The target was the bacterial transcription activator effector binding domain-containing protein.

Target sequence: MVKLHNLRGIEISKFKAISSGEKTFEELFGKGGFSEWVEQHQRFIQNHIYEPVSFLWHEGDKETWGRGKNVLIYAVKDEVTPTDVKPYELIEFPGGLFLVGTGDETEGGDLNQTIDCMMSWIKQSDVFDYGDFPKSGMCNMPNPDGAFDQALGVSQQQVYLPLKYKEK

Starting nanobody sequence: QVQLQESGGGLVQAGGSLRLSCAASGNPFALRVMGWYRQAPGKEREFVAAIINTFLTEYADSVKGRFTISRDNAKNTVYLQMNSLKPEDTAVYYCASLEGDYWGQGTQVTVSS

Predicted structure:
Amino acid sequence: MVKLHNLRGIEISKFKAISSGEKTFEELFGKGGFSEWVEQHQRFIQNHIYEPVSFLWHEGDKETWGRGKNVLIYAVKDEVTPTDVKPYELIEFPGGLFLVGTGDETEGGDLNQTIDCMMSWIKQSDVFDYGDFPKSGMCNMPNPDGAFDQALGVSQQQVYLPLKYKEK
Amino acid sequence: QVQLQESGGGLVQAGGSLRLSCAASGNPFALRVMGWYRQAPGKEREFVAAIINTFLTEYADSVKGRFTISRDNAKNTVYLQMNSLKPEDTAVYYCASLEGDYWGQGTQVTVSS
């Protein structure tokens, strides 16, 4: 059973981002894909050493997590224009309230198990519902090398699920 | 600068199982997104499954529910657990690094009826 670490609520401010649109892993990470394009255009990317600036969104609702297409976004500098990012899109990530948590990866846990545990927490809440943005969750991009997480004894991969206050 | 070596292929009866392994070495930035592809005789190579690091996975529709991709970063090894095998799963299976466009030499899987 996945054990959650660092479970907390945060508010994410809006930011400008380049978006892949809905893509498969081949289209995101394969030759000629979105990640290769971003690698060639690093000058546009808003980098933060402390906070991840890229997110992988899951398509669909909670029942389809880990299946189907995903959207990869990267925060970009203010001067970046829609023409600069062709053939991809320039979007405004609206921000909002999120539940954030990390699963215990030392026992072969996976992102779906972490998401399931966090969804259960939301379902039991008297205060919060699953948020409307965009009916899916997200995670920051994983480290390219698991050796760093292994040395720290904790994953830096975080799951972000949208929250909203219950109507009443 | 990346080397990929598959193993675990073989002959198995329909309904059986096999576990493929892919030992990887080299530049860790090229090993973030790993996958399995297959090529049957007379057909083009097709996508089977991919994994980002240890937890985000994607599967071809033809293998969902039967195949499981996994990864052990400490061993730099990617696995493909293939259950409920069918004759149409017969192919050479290739391990690949998606971001680096690196490929292994392949391992034969043959599923008899």
């Amino acid at each position: 059973m996945v054990k959650l670490h660092n479970l907390r609520g945060i508010e994410i401010s809006k930011f400008k981002a380049i978006s892949s649109g809905e893509k498969t892993f081949e289209e995101l990470f394969g030759k000629g894909g979105f990640s290769e394009w971003v690698e060639q255009h690093q000058r546009f990317i808003q980098n933060h050493i402390y906070e991840p600036v890229s997110f992988l969104w899951h398509e669909g609702d909670k029942e389809t997590w880990g299946r189907g297409k995903n959207v990869l976004i990267y925060a970009v500098k203010d001067e970046v224009t829609p023409t600069d990012v062709k053939p991809y899109e320039l979007i405004e990530f609206p921000g909002g309230l999120f539940l954030v948590g990390t699963g215990d990866e030392t026992e072969g846990g996976d992102l779906n198990q972490t998401i399931d545990c966090m969804m259960s927490w939301i379902k039991q809440s008297d205060v919060f519902d699953y948020g409307d943005f965009p009916k899916s969750g997200m995670c920051n991009m994983p480290n390219p090398d698991g050796a760093f997480d292994q040395a720290l004894g904790v994953s830096q991969q975080q799951v972000y699920l949208p929250l909203k206050y219950k109507e009443k | 600068q990346v080397q990929l070596q598959e193993s675990g292929g073989g002959l198995v009866q329909a309904g059986g199982s096999l576990r493929l392994s892919c030992a990887a070495s080299g530049n860790p930035f090229a090993l973030r997104v790993m996958g399995w592809y297959r090529q049957a005789p007379g057909k083009e190579r097709e996508f089977v499954a991919a994994i980002i690091n240890t937890f985000l996975t994607e599967y071809a529709d033809s293998v969902k529910g039967r195949f499981t991709i996994s990864r052990d970063n400490a061993k730099n090894t990617v696995y493909l657990q293939m259950n409920s095998l069918k004759p149409e799963d017969t192919a050479v299976y290739y391990c690949a690094s998606l971001e680096g466009d690196y490929w292994g030499q392949g391992t034969q899987v043959t599923v008899s009826s």

All structures and binding outcomes here were predicted by a model, and none was measured in an assay.

## Variant 1: I52->L/F55->W/L56->W/L98->T

In the starting binder's CDR2, I52 touched target F25 and F29, F55 touched target L111 and Q157, and L56 touched target L56 and L111. L98 in CDR3 lay against target F25, E26 and F29.

For these four mutations, the model expected binding to fall sharply, so the starting design remained the current lead. No reliable pose emerged, and no single mutation could be blamed.

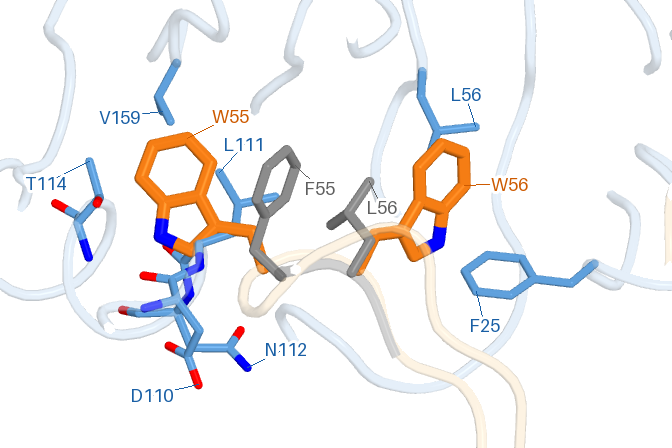
F55->W/L56->W overlaid on the earlier pose, with old side chains in gray, new ones in orange and target residues, including F25, L56 and L111, in blue. Each close-up shows one of several predicted models, with close polar atoms joined by dashes; the text counts only contacts that most of the models share.

## Variant 2: P28->M

P28 in CDR1 only grazed target P144 and D145. The mutation was predicted to benefit binding, and this variant became the current lead.

M28 made no lasting contact, but the binder repositioned and its T54 gained a hydrogen bond to target E105. The benefit was probably indirect, perhaps because removing proline freed the loop's backbone.

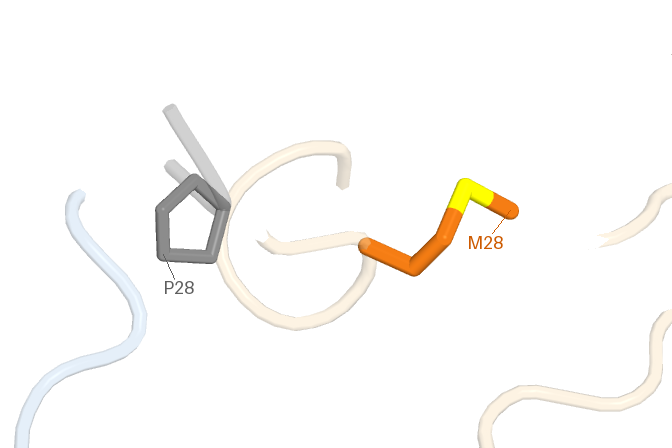
P28->M with the old binder overlaid on the new pose and no target residue near enough to draw.

## Variant 3: N27->Y/L98->P

N27 in CDR1 hydrogen-bonded to target Q150, while L98 rested on target F25 and E26. The model suggested that the pair would make the binder far less potent at binding than the current lead, and it was dropped.

The binder could not be placed with confidence. Tyrosine may have broken the hydrogen bond, or proline may have distorted CDR3.

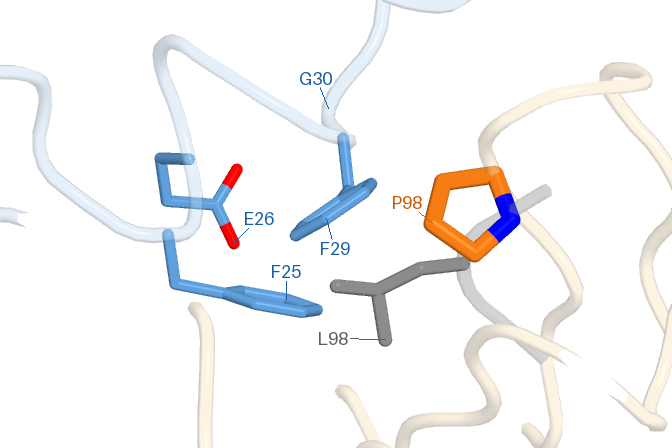
L98->P beside target F25, E26, F29 and G30.

## Variant 4: N27->I/T54->W

Both original residues made hydrogen bonds, N27 to target Q150 and T54 in CDR2 to target E105. In this variant, predicted binding was much weaker than in the current lead, which was kept.

There was no dependable pose to inspect. Replacing two small polar side chains with hydrophobic ones plausibly cost one or both bonds.

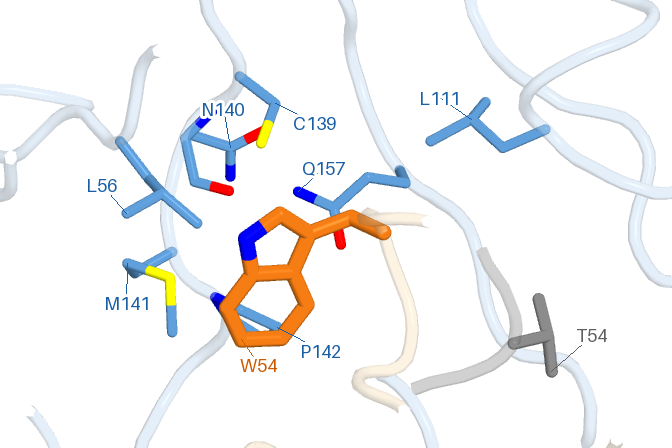
T54->W overlaid on the earlier pose, near target L111, C139, M141 and Q157.

## Variant 5: A30->R

A30 in CDR1 had no consistent contact with the target. The binder bearing A30->R was modelled as engaging the target about as tightly as the current lead, and did not replace it.

R30 found no stable partner either, which probably explained the lack of effect.

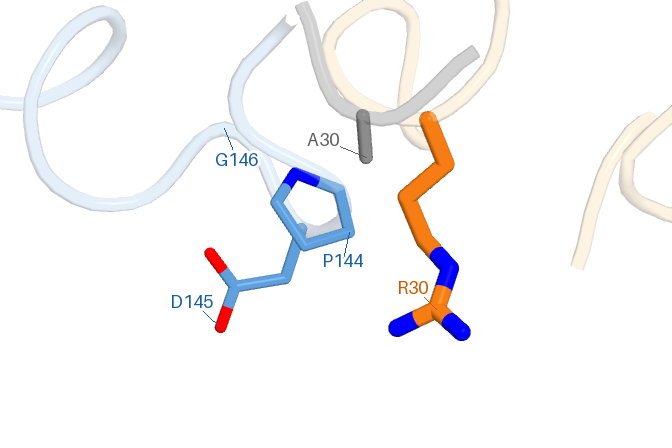
A30->R near target P144, D145 and G146.

## Variant 6: F29->I/V33->A/N53->E/L56->M

In CDR1, binder F29 brushed target G146 and Q150, and V33 packed against target F29. In CDR2, N53 skimmed target S155 and Q157, and L56 sat on target G66. Built into the current lead, these mutations greatly loosened predicted binding and were discarded.

The model found no convincing pose. Shrinking V33 may have removed useful hydrophobic packing, though the other mutations could also have been responsible.

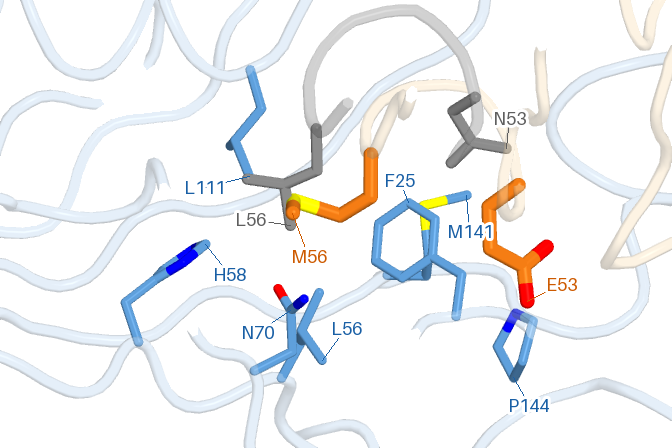
N53->E/L56->M with target F25, L56, H58, L111 and M141.

## Variant 7: A30->S/V33->Q/A50->N/L56->Y

Binder A30 had no regular partner, whereas V33, A50 in CDR2 and L56 touched target F29, F25 and G66, respectively. The model expected binding to drop steeply, so the current lead stood.

No trustworthy pose resulted. One possible cause was that the polar amides at 33 and 50 were poor partners for the target's two phenylalanine rings.

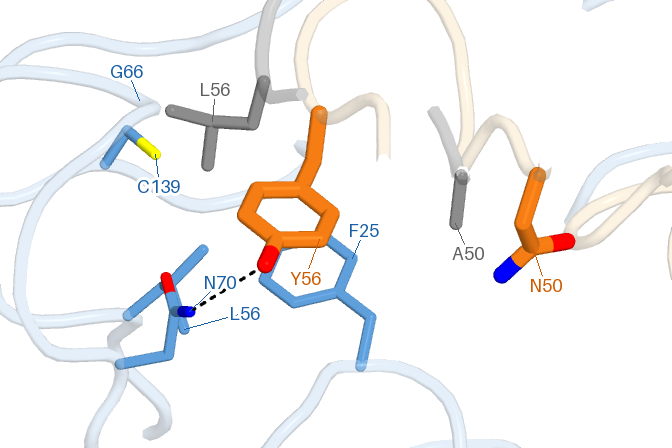
A50->N/L56->Y with target F25, L56, G66, N70 and C139.

## Variant 8: F29->I/L98->Y

Binder F29 lightly contacted target G146 and Q150, and L98 packed against target F25 and E26. The pair was predicted to be highly detrimental to binding and was not kept.

The binding geometry was uncertain. Tyrosine's rigid ring may have fitted poorly where leucine had been, but its effect was not separated from that of F29->I.

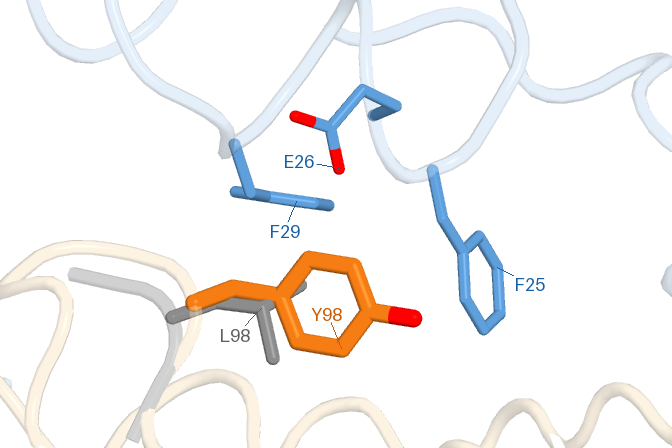
L98->Y beside target F25, E26 and F29.

## Variant 9: E99->F

E99 in CDR3 leaned on target F29. By the model's estimate, the mutation made the binder less potent at binding than the current lead, which stayed.

F99 touched target F29 and S35, but the pose moved. Binder T54 lost its hydrogen bond and packing with target E105, and binder F55 came off target Q157. Accommodating the ring apparently came at the expense of CDR2.

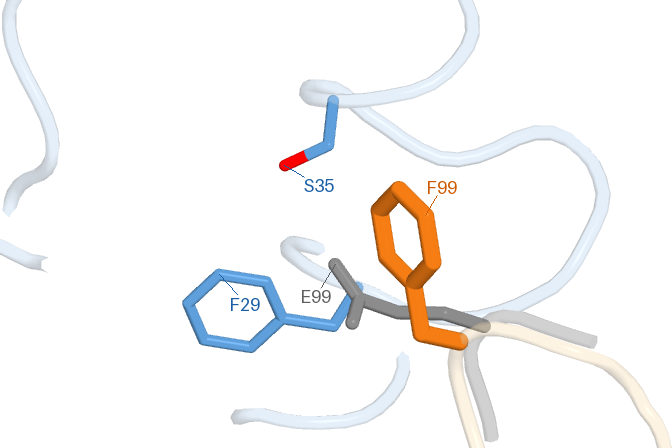
E99->F beside target F29 and S35.

## Variant 10: A30->R/I52->L/N53->G/F55->W

Binder A30 lacked a stable contact, I52 touched target F25 and F29, and N53 grazed target S155 and Q157. Binder F55 lay against target L111, C139 and Q157, with a backbone hydrogen bond to target N112. Computed binding was stronger in this variant, which became the current lead.

R30 hydrogen-bonded to the backbone of target D145. L52 kept both phenylalanine contacts and added target M141, which G53 also brushed. W55 retained the old packing partners without the N112 bond. Wider hydrophobic contact may have helped, but no mutation could be credited individually. A30->R alone had been neutral, and I52->L/F55->W had been part of variant 1, so context seemed to matter.

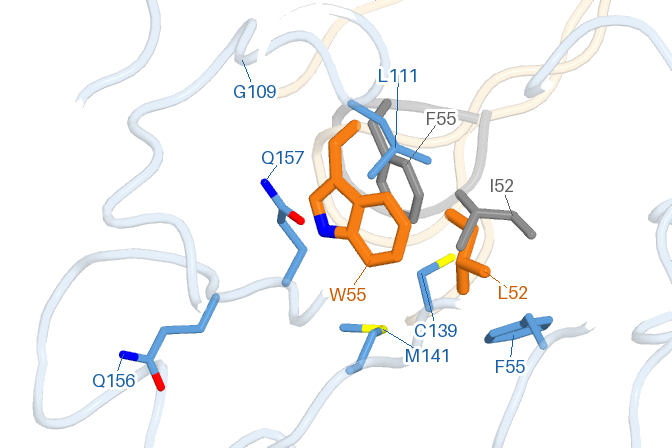
I52->L/F55->W with target L111, C139, M141 and Q157.

## Variant 11: F29->N/E99->I

Binder F29 now packed against target G146, D149, Q150, G153 and V154, while E99 still touched target F29. The binder bearing both mutations was predicted to engage the target more tightly, and took over as the current lead.

N29 hydrogen-bonded to the backbone of target D145, and I99 stayed on target F29. The pose changed, bringing W55 onto target H58 and I115, and framework F47 onto target R67. Isoleucine may have suited the aromatic neighbor better than glutamate did, or the smaller N29 may have let the binder settle more snugly.

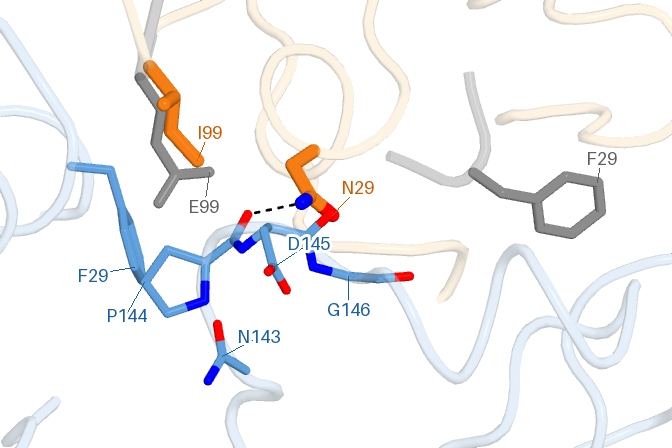
F29->N/E99->I with the old binder overlaid on the new pose, near target F29, P144, D145 and G146.

## Variant 12: R30->S/T54->I

In this pose R30 had no persistent contact, while T54 hydrogen-bonded to target E105 through both backbone and side chain. Introduced into the current lead, the pair loosened modelled binding and was dropped.

I54 scarcely reached E105, and framework N73 lost its hydrogen bond to that residue's backbone. Losing the threonine hydroxyl was the likelier cause, though it was not tested alone.

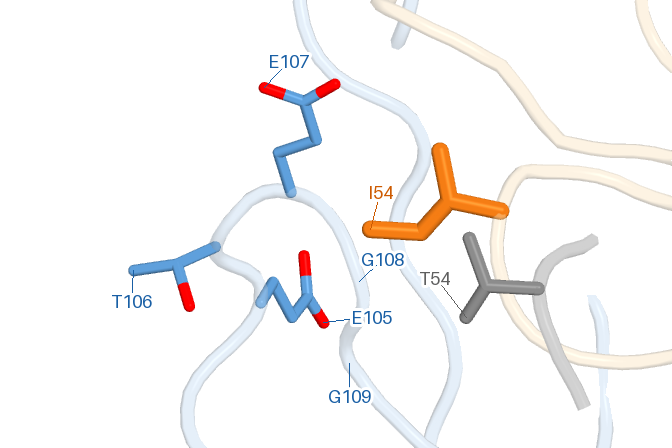
T54->I beside target E105, T106 and E107.

## Variant 13: N29->G/G53->L/L98->F/D101->E

N29 bonded to the backbone of target D145, and G53 grazed target E105. In CDR3, L98 covered target F25, E26 and F29, and D101 touched target K31. The model expected binding to fall substantially, leaving the current lead in place.

G29 only brushed target P144, and E101 had no firm contact. L53 reached target M141 and Q157, and F98 kept leucine's partners. However, the binder moved, and framework Y37 and F47 lost their packing against target E26, with F47 also leaving target R67. The added bulk may have pushed the framework away.

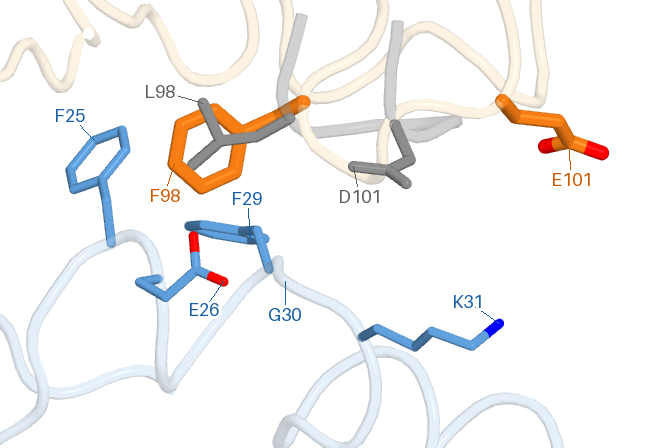
L98->F/D101->E with target F25, E26, F29 and K31.

## Variant 14: L98->I

L98 spanned target F25, E26 and F29. Swapping it for its isomer was predicted to be strongly detrimental, so leucine stayed.

I98 held only target F29. Binder L56 gained target F25, but F47 lost target E26 and R67, and T54 lost its backbone bond to target E105. Isoleucine branches closer to the backbone, so the site seemed to need leucine's shape as well as its hydrophobicity.

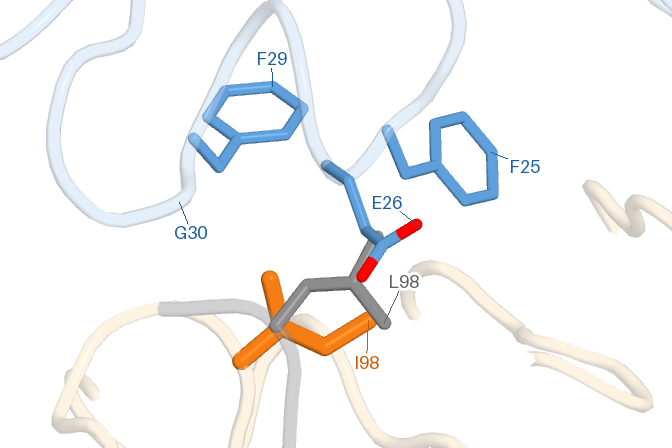
L98->I beside target F25, E26, F29 and G30.

## Variant 15: I51->Q/I99->M

I51 in CDR2 made glancing contact with target F25, and I99 rested on target F29. The prediction was for less potent binding than with the current lead, so neither mutation was kept.

Both new residues retained those contacts. Binder R30 gained a salt bridge to target E39 and binder L56 reached target F25, while V33 lost target F25 and W55 lost target V159. These mixed changes did not clearly explain the decline.

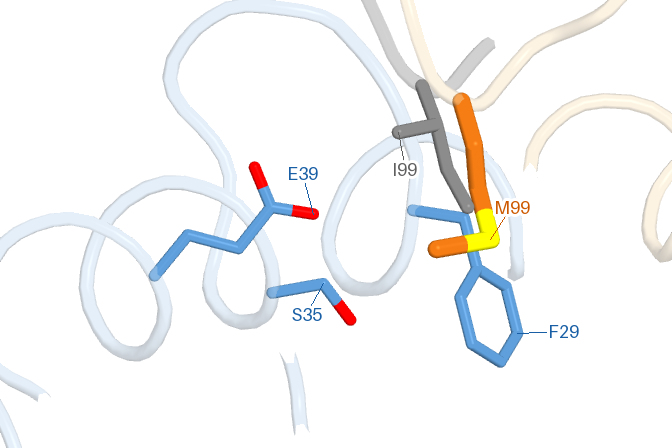
I99->M near target F29, S35 and E39.

## Variant 16: R32->F/T57->D

R32 in CDR1 skimmed target M141, P142 and Q157, and T57 in CDR2 brushed target F25 and W65. In this variant, computed binding was weaker than in the current lead, which was retained.

F32 packed against target M141 and Q157, and D57 grazed target F25. Binder R30 gained a salt bridge to target E39, and binder L56 picked up target F25 and G66. However, T54 lost its bonds to target E105 and F47 left target R67, which may have outweighed the gains.

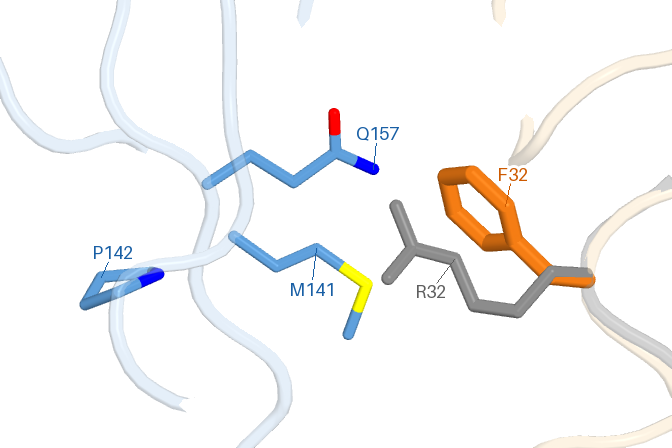
R32->F beside target M141, P142 and Q157.

## The best design and what the target favored

Variant 11 was the best overall, carrying P28->M/F29->N/A30->R/I52->L/N53->G/F55->W/E99->I. Its predicted binding was far better than the starting design's, and its interface was modelled with confidence.

Final sequence: QVQLQESGGGLVQAGGSLRLSCAASGNMNRLRVMGWYRQAPGKEREFVAAILGTWLTEYADSVKGRFTISRDNAKNTVYLQMNSLKPEDTAVYYCASLIGDYWGQGTQVTVSS

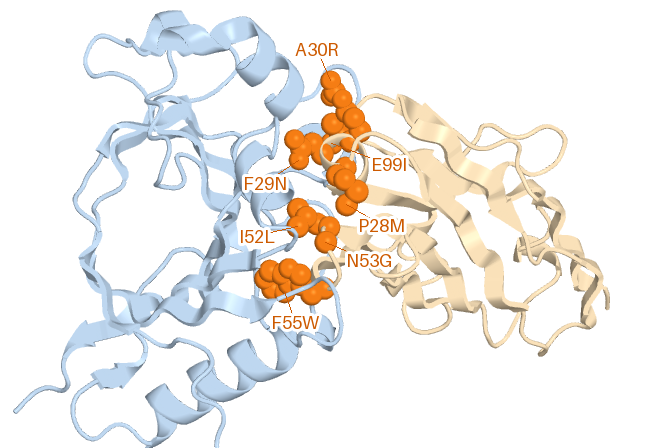
The final complex, with the target in pale blue, the binder in pale orange and side chains that differ from the start as orange spheres.

The predictions favored aliphatic side chains around target F25 and F29, supplied by binder V33, A50, L52, L98 and I99. Leucine at 98 was the clearest requirement, since every variant replacing it fared far worse, even with isoleucine as the only mutation. A large aromatic suited position 55, where tryptophan met target H58, L111, I115, C139, Q157 and V159, while binder L56 lay against target H58 and W65.

Around this packing, the favored design placed hydrogen-bonding residues: T54 and N73 at target E105, N29 at target D145, Y37 at target E26, E58 at target N70 and the F25 backbone, and K64 at the backbone of target W65.

The predictions argued against proline at 28 and phenylalanine at 99. Less certainly, because these came with other mutations, they also disfavored hydrophobic replacements for N27 or T54 and polar residues at 33 and 50. New contacts did not pay off in the model when the hydrogen bonds to target E105 or the framework packing against target E26 and R67 were lost.